The target is the ribosome maturation factor RimM from Paludibacter, a protein that assists assembly of the small ribosomal subunit. Its sequence here may represent a single domain.

Target sequence: MILQSDLYPIGHVQKTHGIKGELSIFLTSDFDSLDFEYLVFEMDGILVPFFIQEWRFKTAETALIKFERVEDEIAGKDFVGKTIYVPKESMPASDDDVIDIQFYTGYRIEDAVLGEIGEIKGVDDTTENVLFQVMHKGNIILIPAVDEWIVEIDDTSKVMKVQMPEGLLNINEEE

Starting binder, a 66-residue minibinder: GITLKEILEIAKAGQFEEAFRFVEEYAKENGMSLDIIYYALESYLDEDQLKAFRKEREKYFKKKAQ

The site on the target centres on the largely hydrophobic strand residues Met43, Ile46, Leu47, Val48, Pro49 and Phe50, with Ile74, Ala75, Asp78 and Phe79 in helical structure alongside. Loops contribute Met1, Ile2, Gly45 and Val70, as well as the charged Asp44, Arg69 and Asp72. The starting binder meets this surface mainly through its third helix.

All structures are models, and every effect on binding described here comes from calculation rather than experiment. Each trial is compared with its parent, the best design up to that point.

## Trial 1: position 26

Mutating tyrosine 26 to serine, in the binder's second helix, leaves the prediction essentially unchanged. Tyr26 lies against target Asp44 and hydrogen-bonds to it, whereas the much shorter serine hardly reaches that residue. The interaction therefore appears dispensable. The parent is kept.

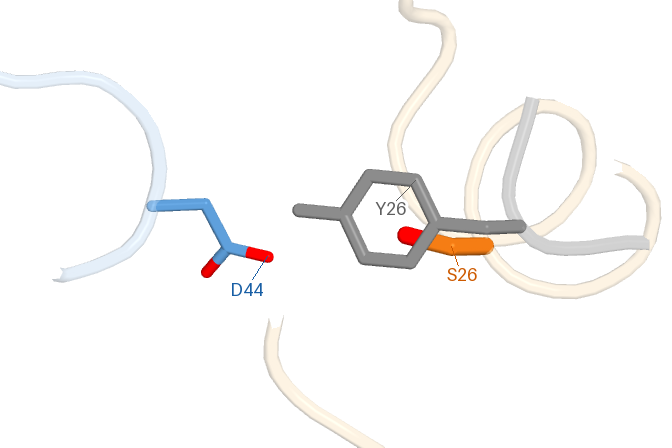
Tyrosine 26 to serine beside target Asp44, with the old side chain in gray, the new one in orange and target residues in blue. These views use one predicted model apiece and draw its polar contacts as dashes; the text follows the consensus of the predictions, so the two can differ.

## Trial 2: position 36

With isoleucine 36 changed to arginine in the third helix, the design comes out far behind in the prediction. Ile36 rests on a nonpolar patch formed by target Met43, Phe50, Ala75 and Phe79. The variant cannot be placed reliably on the target, so its contacts are unknown, but a long, charged side chain is plausibly hard to accommodate there. The mutation is dropped.

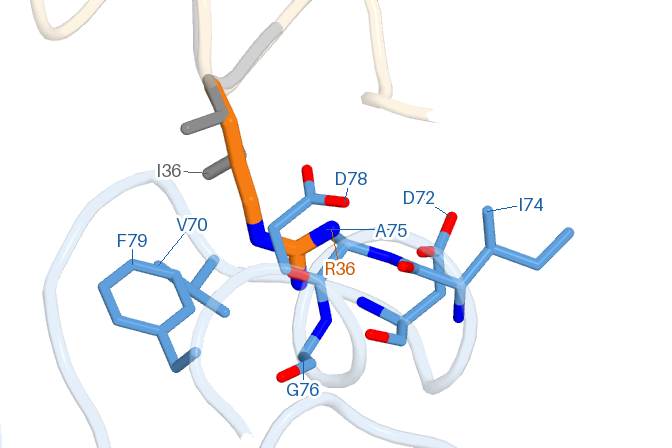
Isoleucine 36 to arginine, overlaid on the parent's pose, near target Val70, Ala75, Asp78 and Phe79.

## Trial 3: position 32

Methionine 32 to glutamate, in the loop before the third helix, performs on a par with the parent in silico. Both side chains lie against target Asp78, although glutamate brings a like charge close to it. Elsewhere, binder Ile36 gains contact with target Val70, and binder Tyr39 with target Pro49. These gains may offset the repulsion, or the repulsion may simply be weak. Met32 stays.

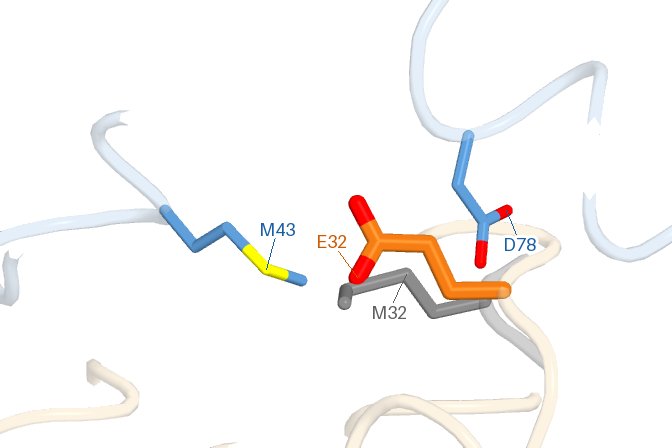
Methionine 32 to glutamate, shown with target Met43 and Asp78.

## Trial 4: position 42

Changing glutamate 42 to glutamine in the third helix makes no appreciable difference to the prediction. Glu42 only grazes target Arg69, and the neutral glutamine has no persistent partner, while binder Tyr39 picks up contact with target Pro49. The negative charge seems to contribute little in this parent, which is retained.

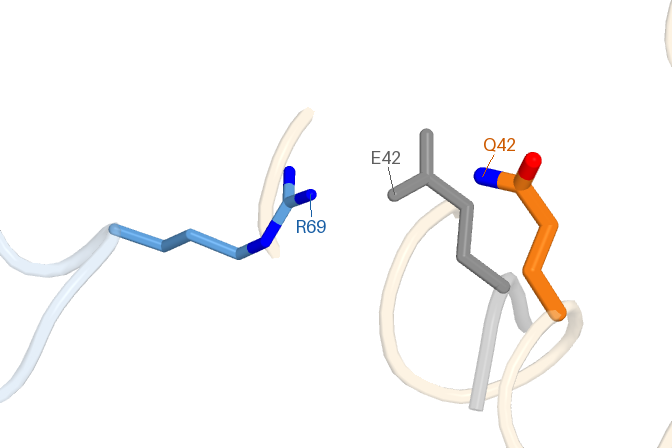
Glutamate 42 to glutamine, shown with target Arg69.

## Trial 5: position 43

Serine 43 to threonine, also in the third helix, outperforms the parent by a wide margin in silico. Serine only skims target Val48 and Pro49, whereas threonine sits against Pro49. Its extra methyl group probably supplies a nonpolar surface that suits the proline ring. The predicted gain is large for so small an addition, and comes even though binder Tyr44 loses contact with target Ile46. The variant becomes the parent.

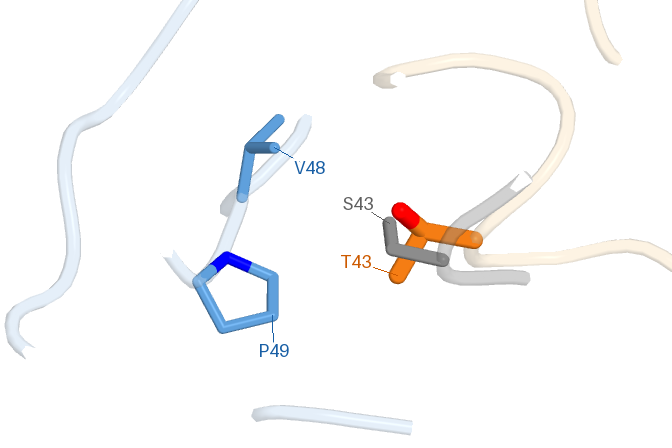
Serine 43 to threonine, shown with target Val48 and Pro49.

## Trial 6: position 40

When alanine 40 is changed to valine, one helical turn away, the design comes out ahead in the prediction. Alanine reaches only target Val48, but the branched valine also meets Met43 and Ile46, which suggests that it fills vacant hydrophobic space.

The surrounding contacts shift as well. Binder Glu42 forms a salt bridge with target Arg69, and binder Tyr44 regains target Ile46. On the other hand, binder Asp35 approaches the like-charged target Asp72, and the binder's Thr3 and Ile36 lose target Asp44 and Met43, respectively. Val40 is carried forward with Thr43.

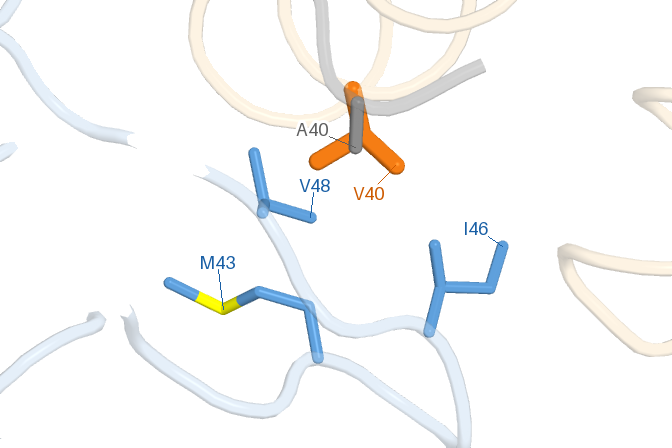
Alanine 40 to valine, shown with target Met43, Ile46 and Val48.

## Trial 7: position 5

Lysine 5 to methionine, in the binder's first helix, is level with the parent in silico. Lysine lies along target Gly45 and Ile46, and methionine keeps only the Ile46 contact. Either side chain offers a flexible nonpolar stretch to the isoleucine, which may be all this position needs. Lys5 remains.

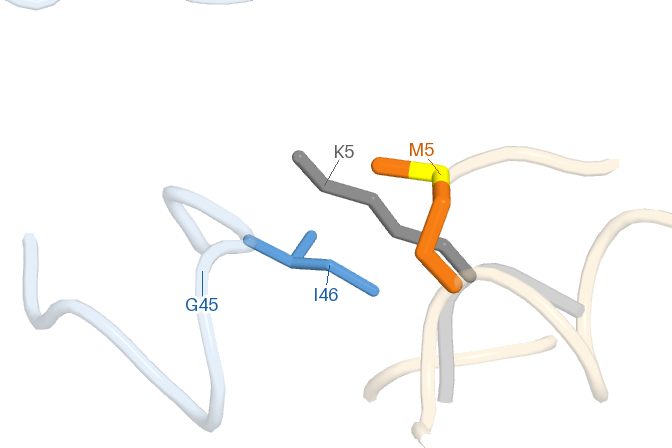
Lysine 5 to methionine, shown with target Gly45 and Ile46.

## Trial 8: position 44

Replacing tyrosine 44 with asparagine in the third helix puts the design behind in the prediction. The tyrosine covers target Met1, Ile46 and Leu47 and hydrogen-bonds to the Leu47 backbone. Asparagine makes only glancing contact with Ile46 and Leu47. Two like-charge approaches disappear, binder Asp35 to target Asp72 and binder Arg54 to target Arg69, but that relief apparently cannot make up for the lost packing and hydrogen bond. Tyr44 is retained.

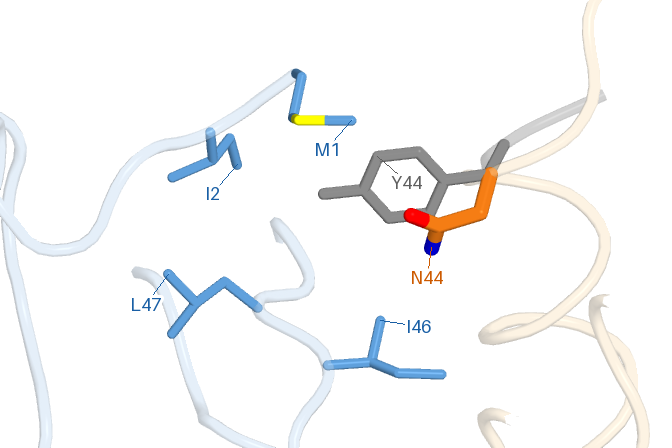
Tyrosine 44 to asparagine, shown with target Met1, Ile2, Ile46 and Leu47.

## Trial 9: position 36

The mutation of isoleucine 36 to alanine underperforms severely in silico. In this parent, Ile36 contacts target Phe50, Ala75 and Phe79, and the alanine variant yields no trustworthy binding geometry. A lone methyl group presumably leaves the patch uncovered and offers no other interaction in return. The parent stands.

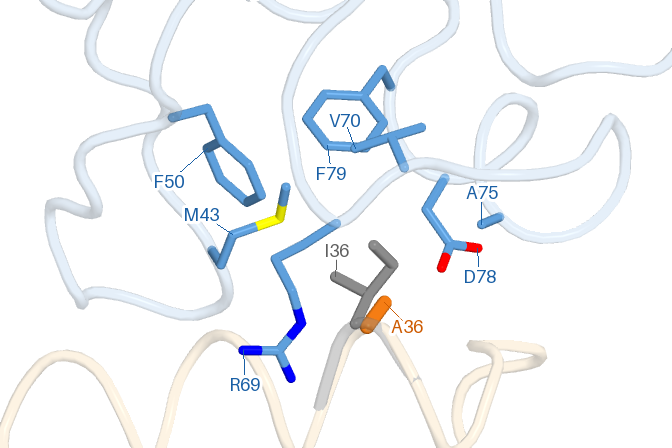
Isoleucine 36 to alanine, overlaid on the parent's pose, near target Met43, Phe50, Ala75 and Phe79.

## Trial 10: position 39

Tyrosine 39 to serine, in the third helix, comes out behind in the prediction. Tyr39 touches target Val48, Phe50 and Arg69 and hydrogen-bonds to the Pro49 backbone. Serine keeps Phe50 and Arg69 but gives up the rest, while binder Ile36 regains target Met43. A small polar side chain probably buries too little of this surface. The mutation is not adopted.

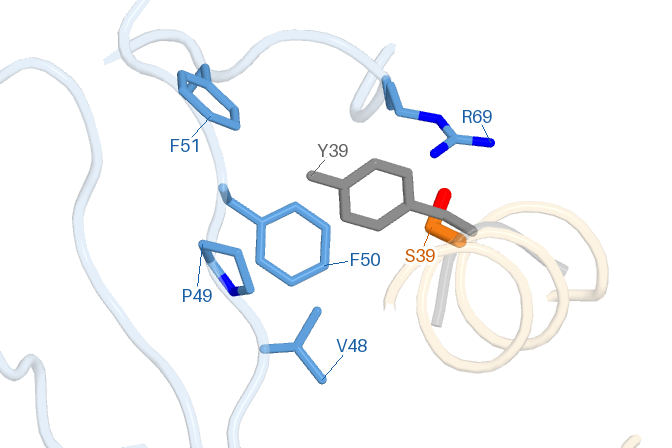
Tyrosine 39 to serine, shown with target Val48, Pro49, Phe50 and Arg69.

## Trial 11: positions 24 and 39

Glutamate 24 to aspartate and tyrosine 39 to isoleucine, made together, outperform the parent in silico. Position 24, in the second helix, has no lasting target contact with either side chain. Ile39 lies against target Phe50 and Arg69, without the tyrosine's Val48 contact or its hydrogen bond to Pro49. Target Met43 gains contact with binder Ile36 and loses it with binder Met32.

Isoleucine has the same partners that serine had, so the tyrosine's hydrogen bond does not appear essential, and nonpolar bulk against Phe50 may matter more. That remains an inference, because neither mutation is tested alone. Both pass into the new parent.

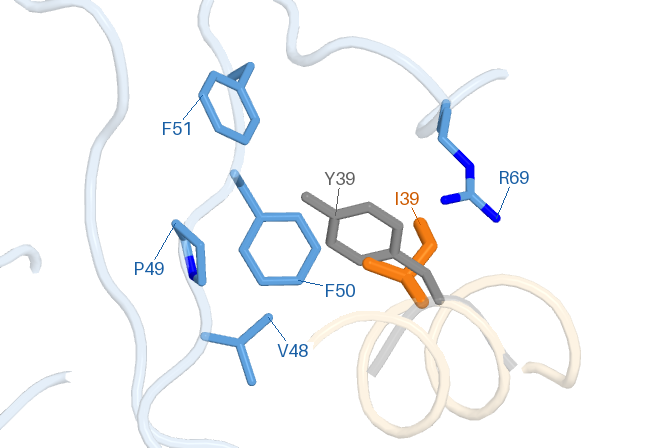
Tyrosine 39 to isoleucine, shown with target Val48, Pro49, Phe50 and Arg69.

## Trial 12: position 21

The prediction is about the same after arginine 21 is mutated to glutamine in the second helix. Neither side chain engages the target consistently, so removing the charge presumably leaves the interface undisturbed. Arg21 is kept.

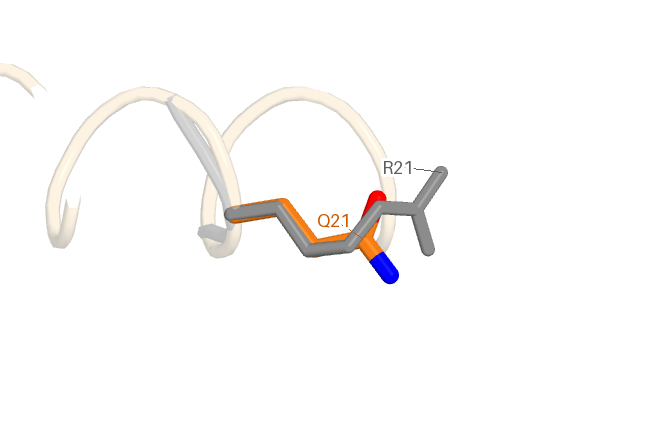
Arginine 21 to glutamine, with no target residue near enough to be drawn.

## Trial 13: position 4

Leucine 4 to histidine, in the first helix, falls far behind the parent in the prediction. Histidine preserves both the packing and the backbone hydrogen bond that leucine makes with target Asp44, and it adds contact with Ile46. Elsewhere, binder Ser33 loses a hydrogen bond to target Asp78. These changes do not readily explain so large a drop, although a polar ring may fit poorly where leucine sat. Leu4 stays.

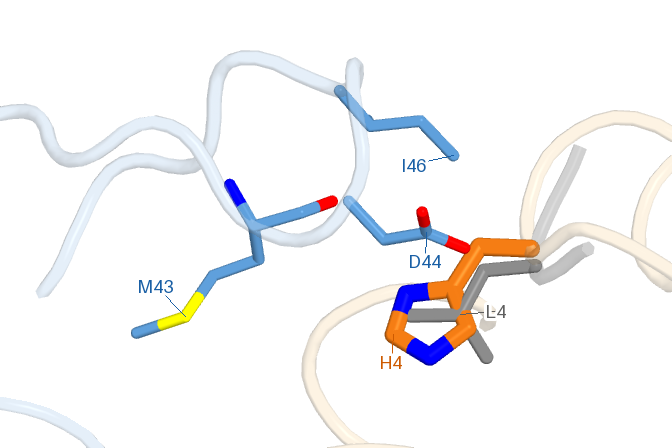
Leucine 4 to histidine, shown with target Met43, Asp44 and Ile46.

## Trial 14: position 5

Lysine 5 to methionine, tested on the current parent, again comes out even in silico. Methionine keeps target Ile46 and exchanges Gly45 for Met1, and binder Tyr44 gains a hydrogen bond to the backbone of target Ile2. The new contacts bring no clear predicted benefit, which supports the view that this position is tolerant. The parent is unchanged.

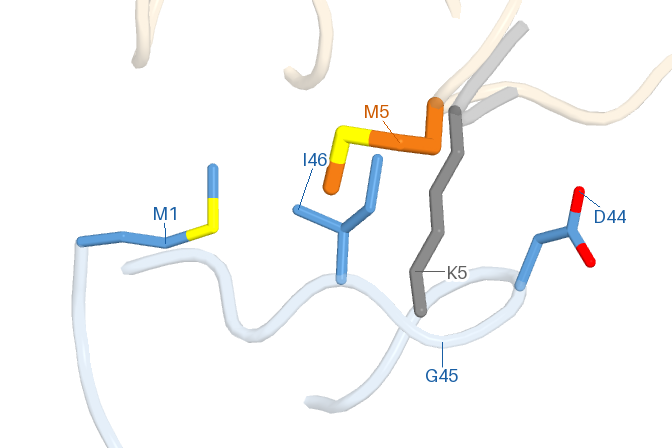
Lysine 5 to methionine, shown with target Met1, Asp44, Gly45 and Ile46.

## Trial 15: position 40

With valine 40 mutated to serine, the design underperforms in silico. Valine nestles among target Met43, Ile46 and Val48, all of which serine scarcely reaches. Binder Leu4 gains contact with target Met43 and Ile46, and binder Met32 with Met43, but this seems not to compensate. Taken with the earlier alanine, the result suggests that the spot needs more nonpolar bulk than either small residue provides. Val40 is retained.

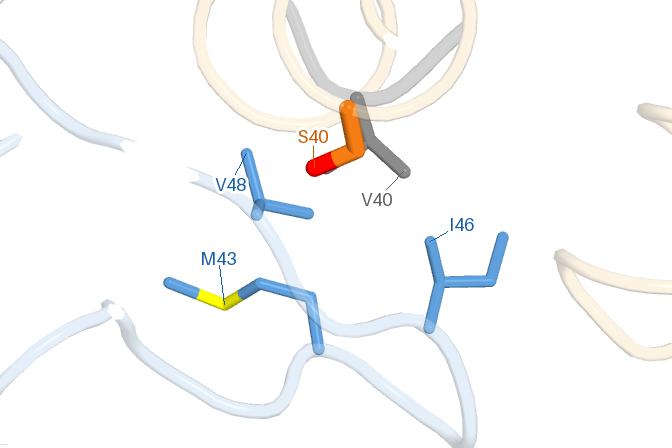
Valine 40 to serine, shown with target Met43, Ile46 and Val48.

## Trial 16: position 17

Glutamate 17 to leucine, in the second helix, neither helps nor harms in the prediction. The position has no regular target contact before or after, so the added hydrophobic surface apparently finds nothing on the target to cover. The parent is kept.

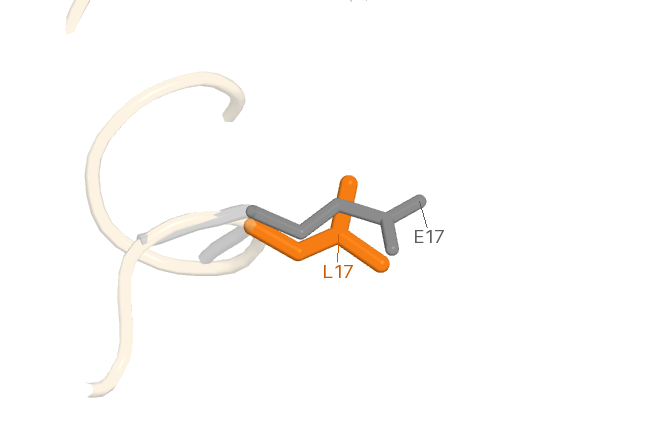
Glutamate 17 to leucine, with no target residue within drawing range.

## Trial 17: position 36

Isoleucine 36 to asparagine roughly matches the parent in silico. Ile36 here contacts target Met43, Phe50, Ala75, Asp78 and Phe79. Asparagine replaces that packing with hydrogen bonds to Asp78 and the Ala75 backbone. Meanwhile, binder Ser33 loses a hydrogen bond to Asp78, binder Met32 gains target Met43, and binder Asp35 no longer lies close to target Asp72.

The position thus seems to accept a medium-sized side chain that either covers the patch or bonds to its polar rim. Arginine and alanine were tested on earlier parents, however, so the different background may also matter. Ile36 remains.

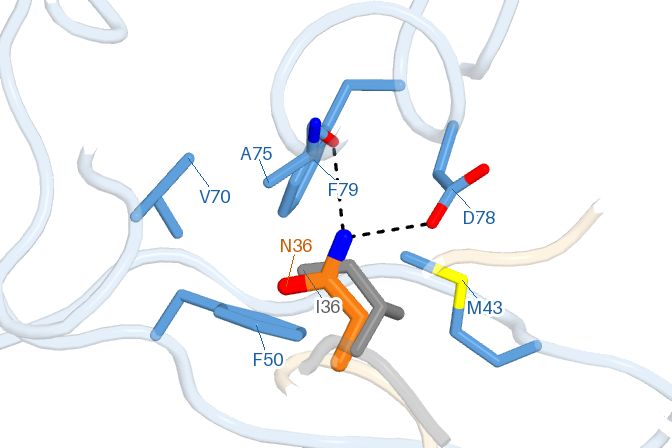
Isoleucine 36 to asparagine, shown with target Met43, Phe50, Ala75, Asp78 and Phe79.

## Final design

The best design is the one from trial 11. It carries serine 43 to threonine, alanine 40 to valine, glutamate 24 to aspartate and tyrosine 39 to isoleucine. It comes out far ahead of the starting binder in the prediction, and its interface is modelled with confidence.

Final sequence: GITLKEILEIAKAGQFEEAFRFVDEYAKENGMSLDIIYIVLETYLDEDQLKAFRKEREKYFKKKAQ

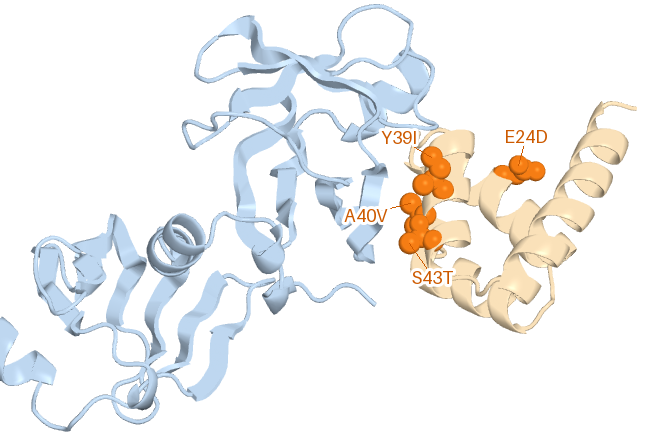
The whole final complex, with the target in pale blue, the binder in pale orange and the side chains that differ from the start as orange spheres.

## What the predictions favor

The predictions favor a binder whose third helix fits closely over the target's hydrophobic strands. On the binder, that means threonine at 43 against target Pro49, valine at 40 among target Met43, Ile46 and Val48, and tyrosine at 44 over target Met1, Ile46 and Leu47. Position 39 suits a substantial hydrophobic side chain against target Phe50, with isoleucine supported only as part of a double mutation. Position 36 takes isoleucine on the patch around target Phe50, Ala75 and Phe79, or, in the final background, a hydrogen-bonding asparagine. In the first helix, leucine is favored at position 4, beside target Asp44.

The substitutions tried at binder positions 5, 17, 21, 26, 32 and 42 have little predicted effect, so these offer some freedom. The choices to avoid are serine at 39, 40 or 43, alanine at 40, asparagine at 44 and, especially, arginine or alanine at 36 and histidine at 4.